Student: The target is a bacterial NYN domain-containing protein, and every structure, gain, loss and tie we discuss is a computed estimate, not a measurement.
Target sequence: MMTKQQKLAVLIDAENVSHTLIRSILLRAACYGSLIVKRAFADWSRPGMRRFKTVLHHHAIEPVHLFSYTPGLNAMDLVNTGQFDGVCLVSSDSDLTPLAFCLRREGVRVYGFG
Starting binder sequence: DTVDVVQIGKRLFVPYPPKNLTLEIDLKQKKDNGIIRPKFEWDDEKYELEVDLKNKTLIDQNGKVYKFTIKKR

Here is the predicted structure of the unmutated complex.
Amino acid sequence: MMTKQQKLAVLIDAENVSHTLIRSILLRAACYGSLIVKRAFADWSRPGMRRFKTVLHHHAIEPVHLFSYTPGLNAMDLVNTGQFDGVCLVSSDSDLTPLAFCLRREGVRVYGFG
Amino acid sequence: DTVDVVQIGKRLFVPYPPKNLTLEIDLKQKKDNGIIRPKFEWDDEKYELEVDLKNKTLIDQNGKVYKFTIKKR
Repeated sequence: MMTKQQKLAVLIDAENVSHTLIRSILLRAACYGSLIVKRAFADWSRPGMRRFKTVLHHHAIEPVHLFSYTPGLNAMDLVNTGQFDGVCLVSSDSDLTPLAFCLRREGVRVYGFG
Repeated sequence: DTVDVVQIGKRLFVPYPPKNLTLEIDLKQKKDNGIIRPKFEWDDEKYELEVDLKNKTLIDQNGKVYKFTIKKR
């Protein structure tokens, strides 16, 4: 019997994580709760983001287009108003550590993947 | 058609349903009588939308109109 009561938002820094890792990251994140929101942040106009777009559709990930890319800050703004028990932050960038710390001070559970 | 727009601080998150895409719009930018015209590229096509904050409409380049409400969070 499995209980998935924790509501998680998955926030993906798509410019700093390989699209090839997304499936495995989502499988691992699902072990911690229900992934009720999956969002990927990037300047989607960039040609290098084309392969990541195919992953978005396959995993029902909502793209959020950034006109001026600023990693970390946009994710914190979204989480501050969300109805979530926790957040899965997905990035290979070590700059997520300050964001994780800030979210934890606000009482939000944070899981890091990357 | 309607969309649900979310405002967080000075950032507006505007869904564009035909592409299953959400636009993060900075509200500090200059507006033309309450209108913002974000430009972006998706699937090798260029888009220019019209976001009217007074009338709460989103109009795409094909003339399709989406009414919205803003939920502040």
Step 1 makes two substitutions in the binder, I8D/W42Y. Residue 8 is on the first strand and residue 42 on the fourth. How does the pair fare?

Tutor: I8D/W42Y is predicted to be deleterious, so the parent, meaning the best design so far, is still the starting design. In the parent, binder Ile8 rests against target Asp77, while binder Trp42 covers target Trp44, Lys53 and Pro63. The model finds no reliable placement for the variant, so its new contacts can't be read. One likely problem is charge, since I8D sets an acid beside the acidic Asp77. Tyrosine is also smaller than tryptophan, and the pair doesn't show which change costs more.

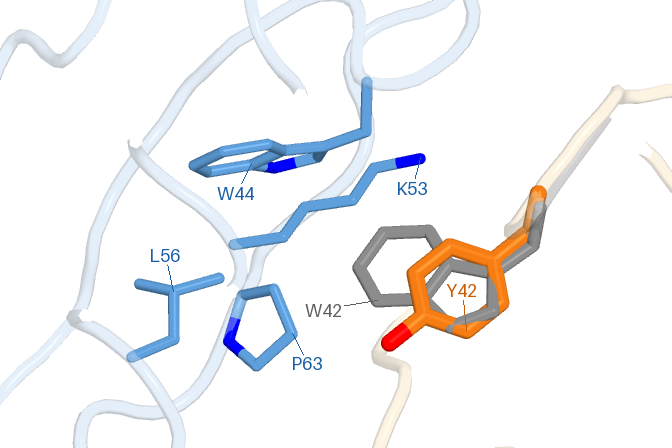
W42Y laid onto the earlier design's pose, with the old side chain gray, the new one orange and target Trp44, Lys53, Leu56 and Pro63 blue. Here and below, any dashes link polar atoms that lie close in one sampled model; only those that persist from model to model count as bonds in the text.

Student: Step 2 is R11N/T22K, on strands 2 and 3 of the binder. What happens there?

Tutor: This pair, too, is predicted to be deleterious, and the parent stands. Binder Arg11 forms a salt bridge with target Asp77. Binder Thr22 hydrogen-bonds to target Glu62, and its backbone pairs with the backbones of Pro63 and His65. With both residues replaced, the modelled complex is no longer dependable. Asparagine has no charge to offer Asp77, which probably hurts. Lysine could in principle suit the acidic Glu62, so the contacts don't say what T22K contributes.

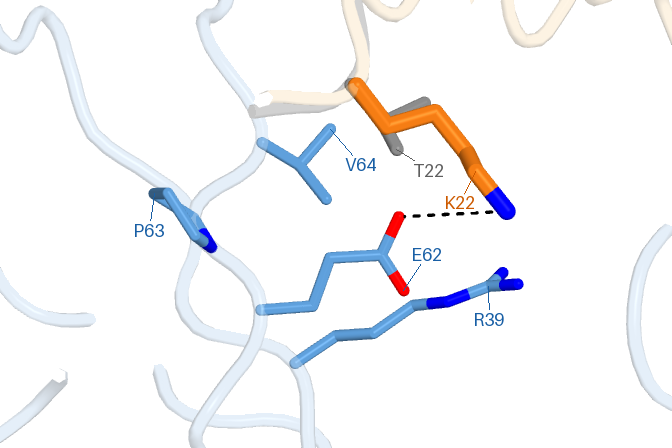
Close-up of T22K beside target Arg39, Glu62, Pro63 and Val64.

Student: Step 3 moves to the very end of the binder chain, with R73Q. Does the last residue matter?

Tutor: R73Q is predicted to be neutral, and it is not carried forward. Arg73 lies against target Thr81, and Gln73 does the same. The substitution removes a positive charge, but Arg73 has no salt bridge to lose in the model, which probably explains why so little changes.

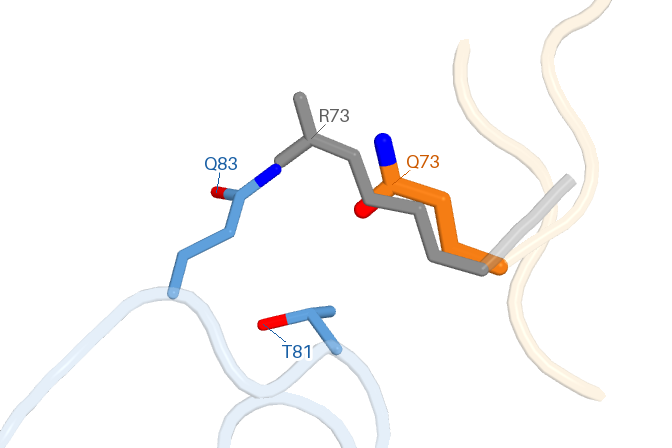
Close-up of R73Q near target Thr81 and Gln83.

Student: In step 4 the single substitution is I8V, back on the first strand. What does trimming that side chain do?

Tutor: Very little: I8V is predicted to be neutral, and the parent keeps its isoleucine. Ile8 sits on target Asp77, whereas Val8 only grazes Asn74 and Met76. Elsewhere, binder Arg73 gains a contact with target Asn80, and binder Glu41 loses its packing against Ser45. Valine is smaller but still greasy, so the position probably tolerates a modest loss of size.

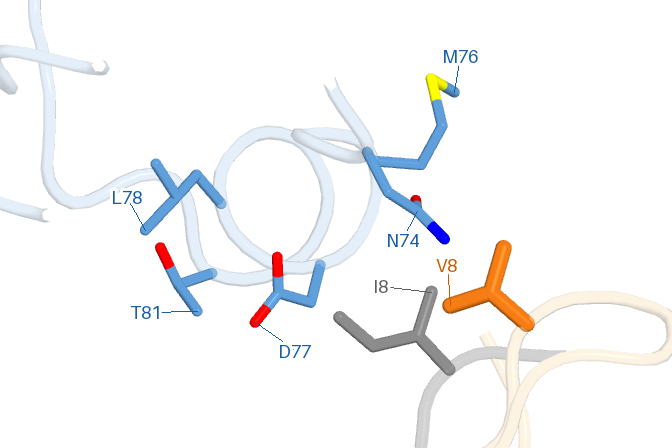
Close-up of I8V near target Asn74, Met76, Asp77, Leu78 and Thr81.

Student: Step 5 is R11F, a single substitution on strand 2. How does phenylalanine do in place of arginine?

Tutor: It is predicted to be deleterious, and the arginine stays. Arg11's contact is the salt bridge with target Asp77, and the variant has no trustworthy pose to show what replaces it. An uncharged ring can't form that bridge, which is the likeliest reason for the loss. Because R11F is tested alone, it shows more clearly than step 2 that this position matters.

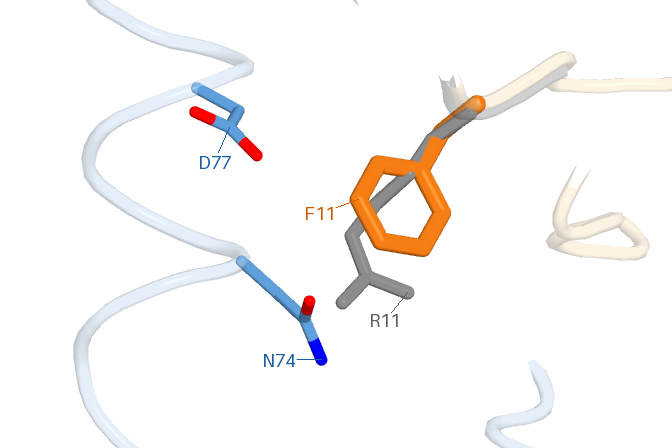
R11F laid onto the earlier design's pose, with target Asn74 and Asp77.

Student: Step 6 combines F13W on strand 2 with E41S on strand 4. What is the verdict?

Tutor: F13W/E41S is predicted to be beneficial, and both substitutions pass into the new parent. Phe13 touches target Val64, while Trp13 reaches Arg39 and Phe41 instead. At position 41 the contacts are unchanged: the binder's backbone still hydrogen-bonds to target Ser45, and the side chain still rests on it. The larger aromatic surface of tryptophan may account for the gain, but the two substitutions were never separated, so E41S could share in it.

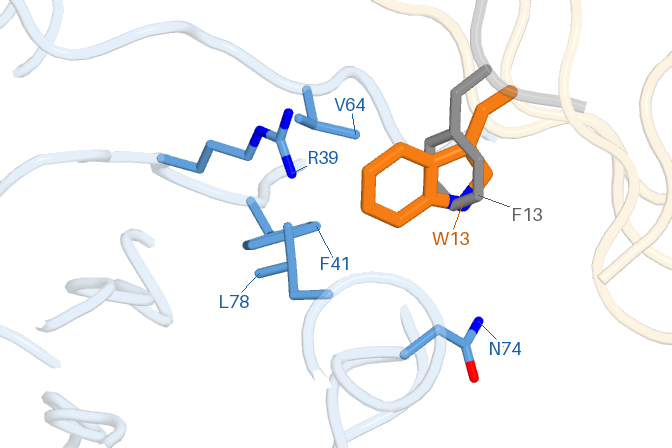
Close-up of F13W near target Arg39, Phe41, Val64, Asn74 and Leu78.

Student: Step 7 returns to two earlier positions with different residues, I8N/W42E. What comes of it?

Tutor: I8N/W42E is predicted to be strongly deleterious, and the parent is unchanged. The parent's Ile8 contacts target Asp77, and its Trp42 lies over Trp44, Lys53 and Pro63. The variant gives no dependable complex. Glutamate might attract Lys53, but it can't replace the broad aromatic surface that meets Trp44 and Pro63, and that is a plausible reason for so large a loss. The share due to I8N remains unknown.

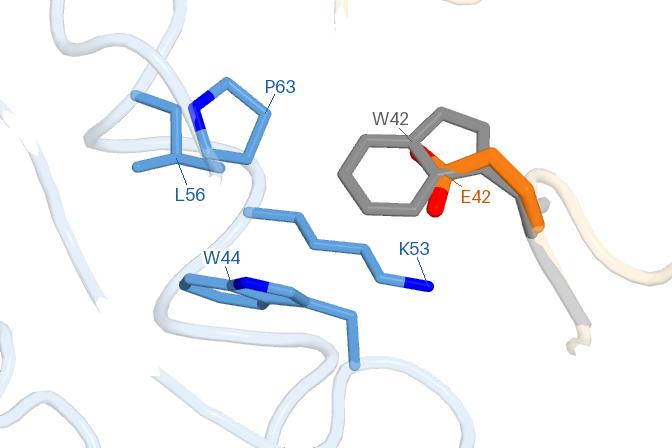
W42E laid onto the earlier design's pose, with target Trp44, Lys53, Leu56 and Pro63.

Student: Step 8 is E24L/R73Q, so R73Q reappears, now beside a substitution on strand 3. Does the pairing change anything?

Tutor: It does: E24L/R73Q is predicted to be strongly beneficial, and both substitutions are kept. Glu24 packs against target Leu66 and hydrogen-bonds to Asn74. Leu24 gives up Asn74 but covers both Val64 and Leu66, and the backbone pairing with His65 survives. Binder Trp13 also gains contact with Val64, and Gln73 now hydrogen-bonds to Asn80. A greasy side chain plausibly suits Val64 and Leu66 better than a charged one. R73Q alone was neutral in step 3, which points towards E24L, although the parent was different then.

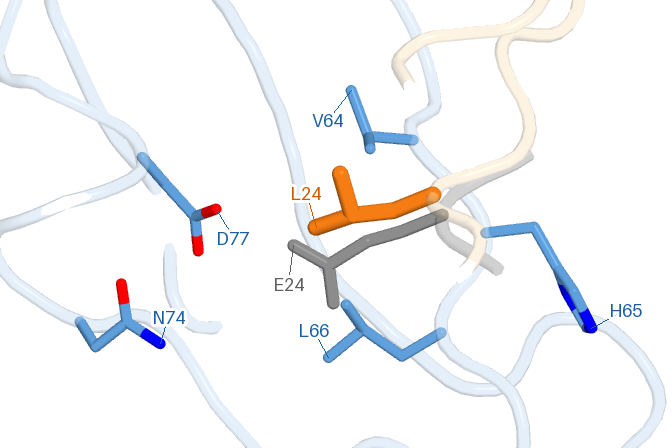
Close-up of E24L near target Val64, His65, Leu66, Asn74 and Asp77.

Student: Step 9 substitutes a loop residue just after strand 4, D43M. What does losing that acid do?

Tutor: D43M is predicted to be beneficial, and Met43 joins the parent. That may surprise you, because Asp43 forms a salt bridge with target Lys53. Met43 instead lies against both Arg50 and Lys53, perhaps touching the carbon-rich parts of those long side chains. Some contacts disappear at the same time: binder Leu21 with His65, Leu24 with Val64, and Trp42 with Lys53. The contact list alone therefore doesn't explain the gain.

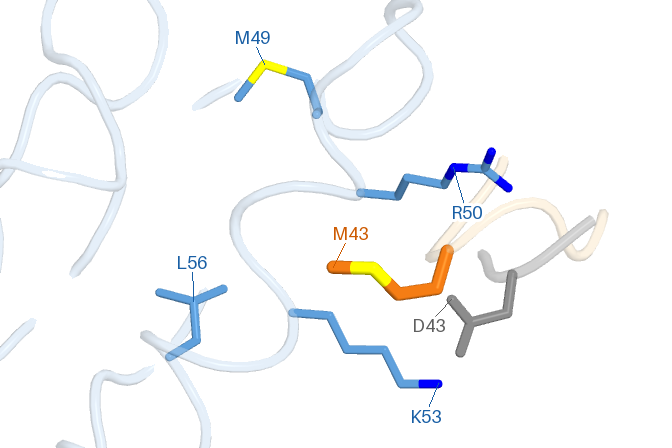
Close-up of D43M near target Met49, Arg50, Lys53 and Leu56.

Student: Step 10 is L23R, in the middle of strand 3. How does arginine behave there?

Tutor: L23R is predicted to be strongly deleterious, so the leucine remains. Leu23 sits against target His65 and Phe67. In the variant's model the binder settles in a different pose, with Arg23 against Gly114. A long, charged side chain is probably a poor replacement for a greasy one beside Phe67, and here the whole arrangement shifts with it.

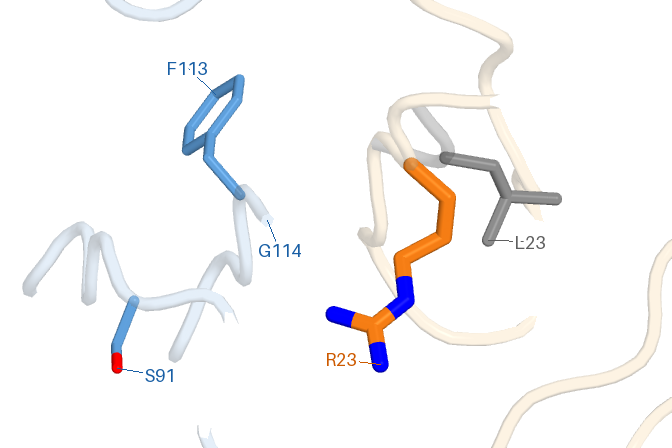
Close-up of L23R, with the old binder laid onto the new pose and target Ser91, Phe113 and Gly114 drawn.

Student: Step 11 is L21Y, two residues earlier on the same strand. Can a tyrosine work in that spot?

Tutor: L21Y is predicted to be strongly deleterious, and the parent is retained. Leu21 touches target Pro63, and so does Tyr21, so the listed contacts don't explain the drop. Tyrosine is bulkier and carries a polar hydroxyl, so a poorer fit is possible, but that is only a guess. The useful lesson is that touching the same target residue doesn't guarantee an equally good interface.

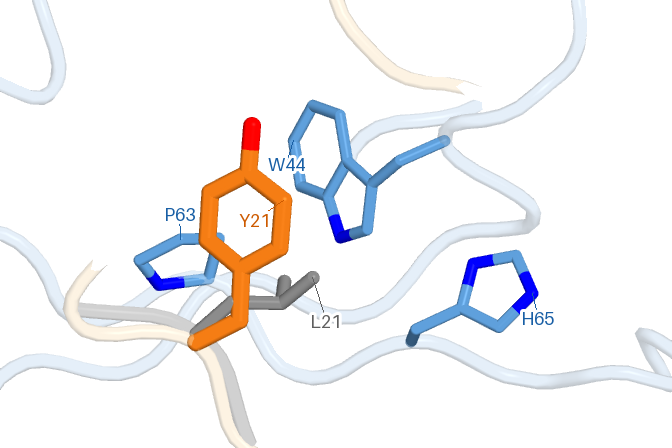
Close-up of L21Y near target Trp44, Pro63 and His65.

Student: Step 12 goes back to position 23 with a milder change, L23V. Does staying greasy help?

Tutor: Not enough, since L23V is predicted to be strongly deleterious, and Leu23 stays. Valine contacts the same target residues as leucine, His65 and Phe67. It is smaller, though, so it probably fills the space less well. Compare I8V in step 4, where a similar trim made no real difference: the cost of lost size depends on the position.

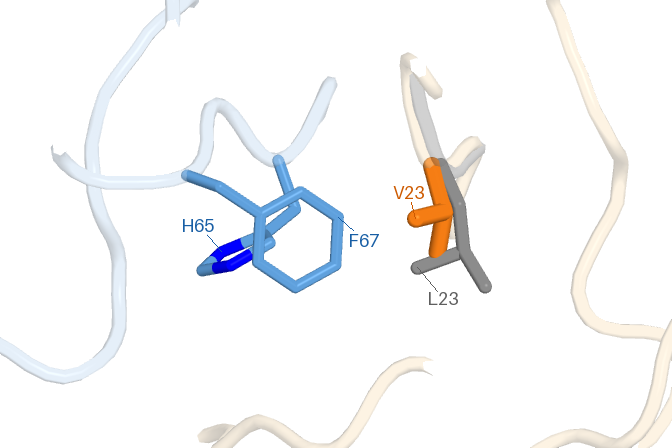
Close-up of L23V near target His65 and Phe67.

Student: Step 13 is I8V/T22I, combining a familiar substitution with a new one on strand 3. What is the outcome?

Tutor: I8V/T22I is predicted to be strongly deleterious, and neither substitution is kept. In the parent, Ile8 rests on target Asp77, and the backbone of Thr22 pairs with those of Pro63 and His65. The variant's placement is too uncertain to interpret. I8V was neutral by itself in step 4, so suspicion falls on T22I, with the caution that the parent has changed since. Isoleucine lacks threonine's hydroxyl, and that lost polarity may matter.

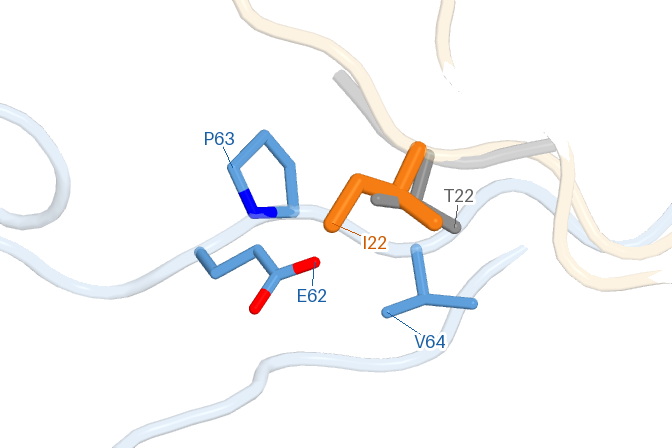
T22I laid onto the earlier design's pose, with target Glu62, Pro63 and Val64.

Student: Step 14 is W13Q/Q73Y, so positions 13 and 73 both change again. Where does that leave the design?

Tutor: This combination is predicted to be deleterious, and the parent keeps Trp13 and Gln73. Trp13 covers target Arg39, Phe41, Val64 and Asp77, whereas Gln13 is left with a hydrogen bond to Arg39. At the chain's end, Gln73 only brushes Asn80 and Thr81, while Tyr73 packs against Thr81. The large aromatic surface lost at position 13 is the likelier cause, though the pair doesn't prove it.

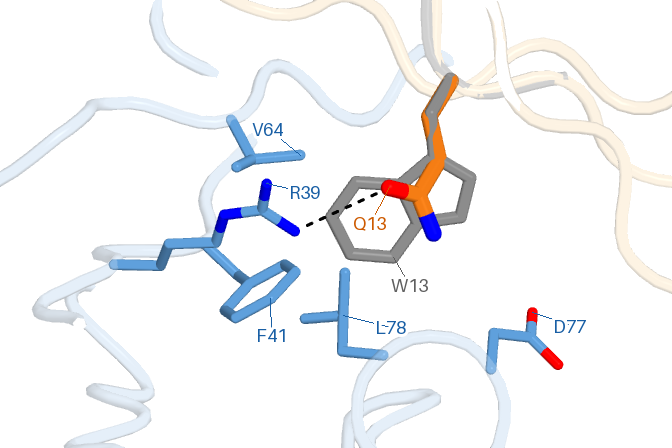
Close-up of W13Q near target Arg39, Phe41, Val64, Asp77 and Leu78.

Student: Step 15 is L21Y/L23F, two aromatic residues on strand 3. What do they do together?

Tutor: Together they are predicted to be strongly deleterious, and both leucines remain. Leu21 contacts target Pro63, and Leu23 contacts His65 and Phe67. No reliable pose emerges with the two rings in place. L21Y was already strongly deleterious alone in step 11, so it may explain much of this result, and the effect of L23F can't be isolated. Added bulk is a plausible difficulty at both positions.

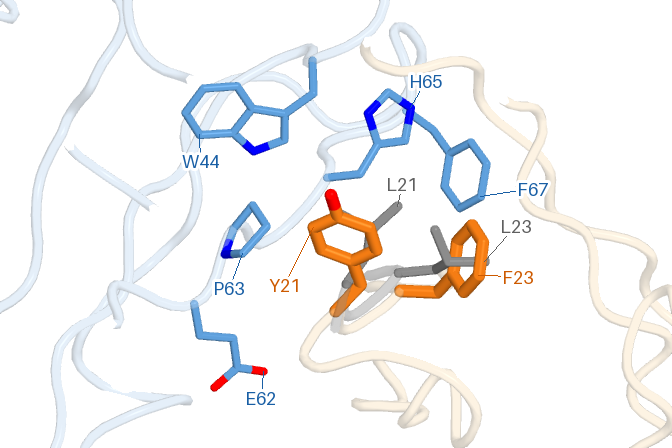
Close-up of L21Y/L23F near target Trp44, Glu62, Pro63, His65 and Phe67.

Student: Step 16 tests I8V alone once more, now on the current parent. Is the answer the same as before?

Tutor: Yes, I8V is again predicted to be neutral, and the parent keeps Ile8. Val8 stays on target Asp77 and also touches Thr81. The two greasy residues seem interchangeable here. This also strengthens the suspicion that T22I did the damage in step 13, because that pair was built on this same parent.

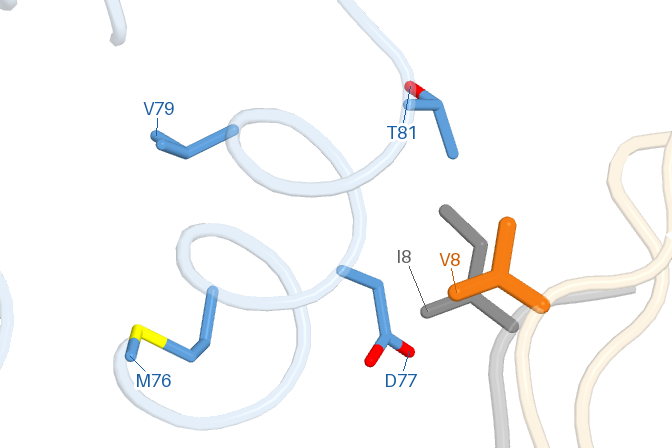
Close-up of I8V near target Met76, Asp77, Val79 and Thr81.

Student: Step 17 is D44L, in the loop right beside Met43. What follows from removing this acid?

Tutor: D44L is predicted to be strongly deleterious, so Asp44 stays. It forms a salt bridge with target Arg50, which leucine can't make, and the variant has no dependable pose. Losing that charge pairing is the probable reason. The contrast with D43M is instructive: neighbouring acids, each with a basic partner, respond in opposite ways.

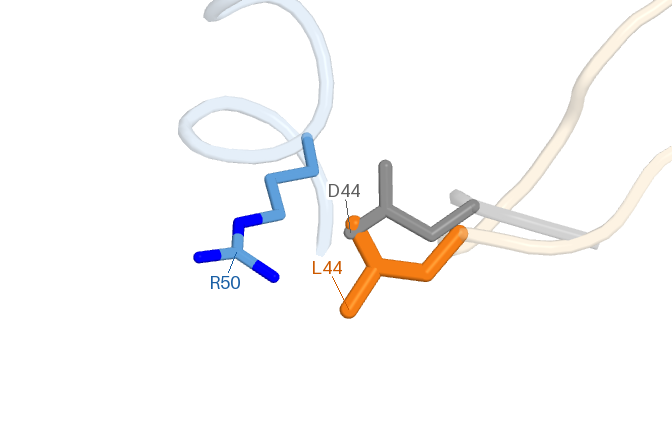
D44L laid onto the earlier design's pose, with target Arg50.

Student: Which design is the overall best, and how does it compare with the start?

Tutor: It is the parent from step 9, which carries F13W, E41S, E24L, R73Q and D43M. Taken together, these are predicted to be strongly beneficial relative to the starting design, and the modelled interface is a confident one. Whether it binds in reality is unknown.
Final binder sequence: DTVDVVQIGKRLWVPYPPKNLTLLIDLKQKKDNGIIRPKFSWMDEKYELEVDLKNKTLIDQNGKVYKFTIKKQ

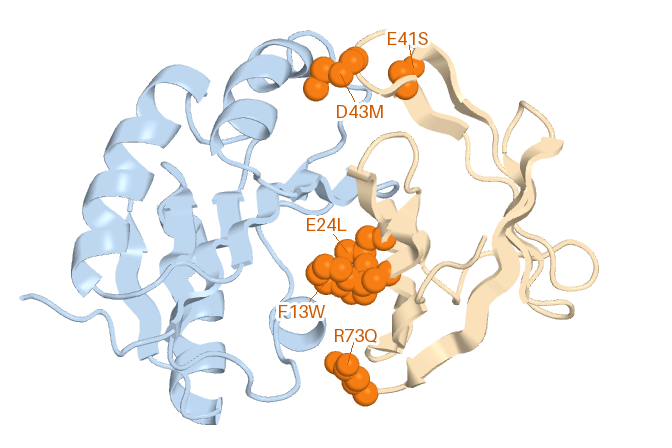
The whole final complex, with the target pale blue, the binder pale orange and the side chains that differ from the start shown as orange spheres.

Student: What, then, does this target want from a binder?

Tutor: The predictions favor a greasy third strand along target residues 63 to 67. Leucine is the safest choice at binder positions 21 and 23: tyrosine fails at 21, and arginine and even valine fail at 23. Leucine also looks good at 24, against Leu66, though it arrived together with R73Q. Threonine is best left at 22, since both pairs that replaced it lost.

Around that strand, large aromatics seem to suit positions 13 and 42. Trp13 spans Arg39, Phe41, Val64 and Asp77, and Trp42 covers Trp44 and Pro63. The evidence at both comes only from paired substitutions, so it is suggestive. Phe40 and Pro38 also rest on Phe67, but neither was varied.

Charge pays where it has a specific partner. Keep Arg11 for Asp77 and Asp44 for Arg50. Don't assume every salt bridge is worth keeping, because methionine is favored over aspartate at 43, beside Arg50 and Lys53. Position 8 accepts isoleucine or valine, while the polar replacements there appeared only in losing pairs. Position 73 tolerates arginine or glutamine, and serine is acceptable at 41, where the backbone makes the hydrogen bond to Ser45.

Above all, avoid placing charge or the wrong bulk in the middle of strand 3, and don't judge a substitution by its contact list alone. L21Y and L23V keep their parent's contacts and are still predicted to be much worse.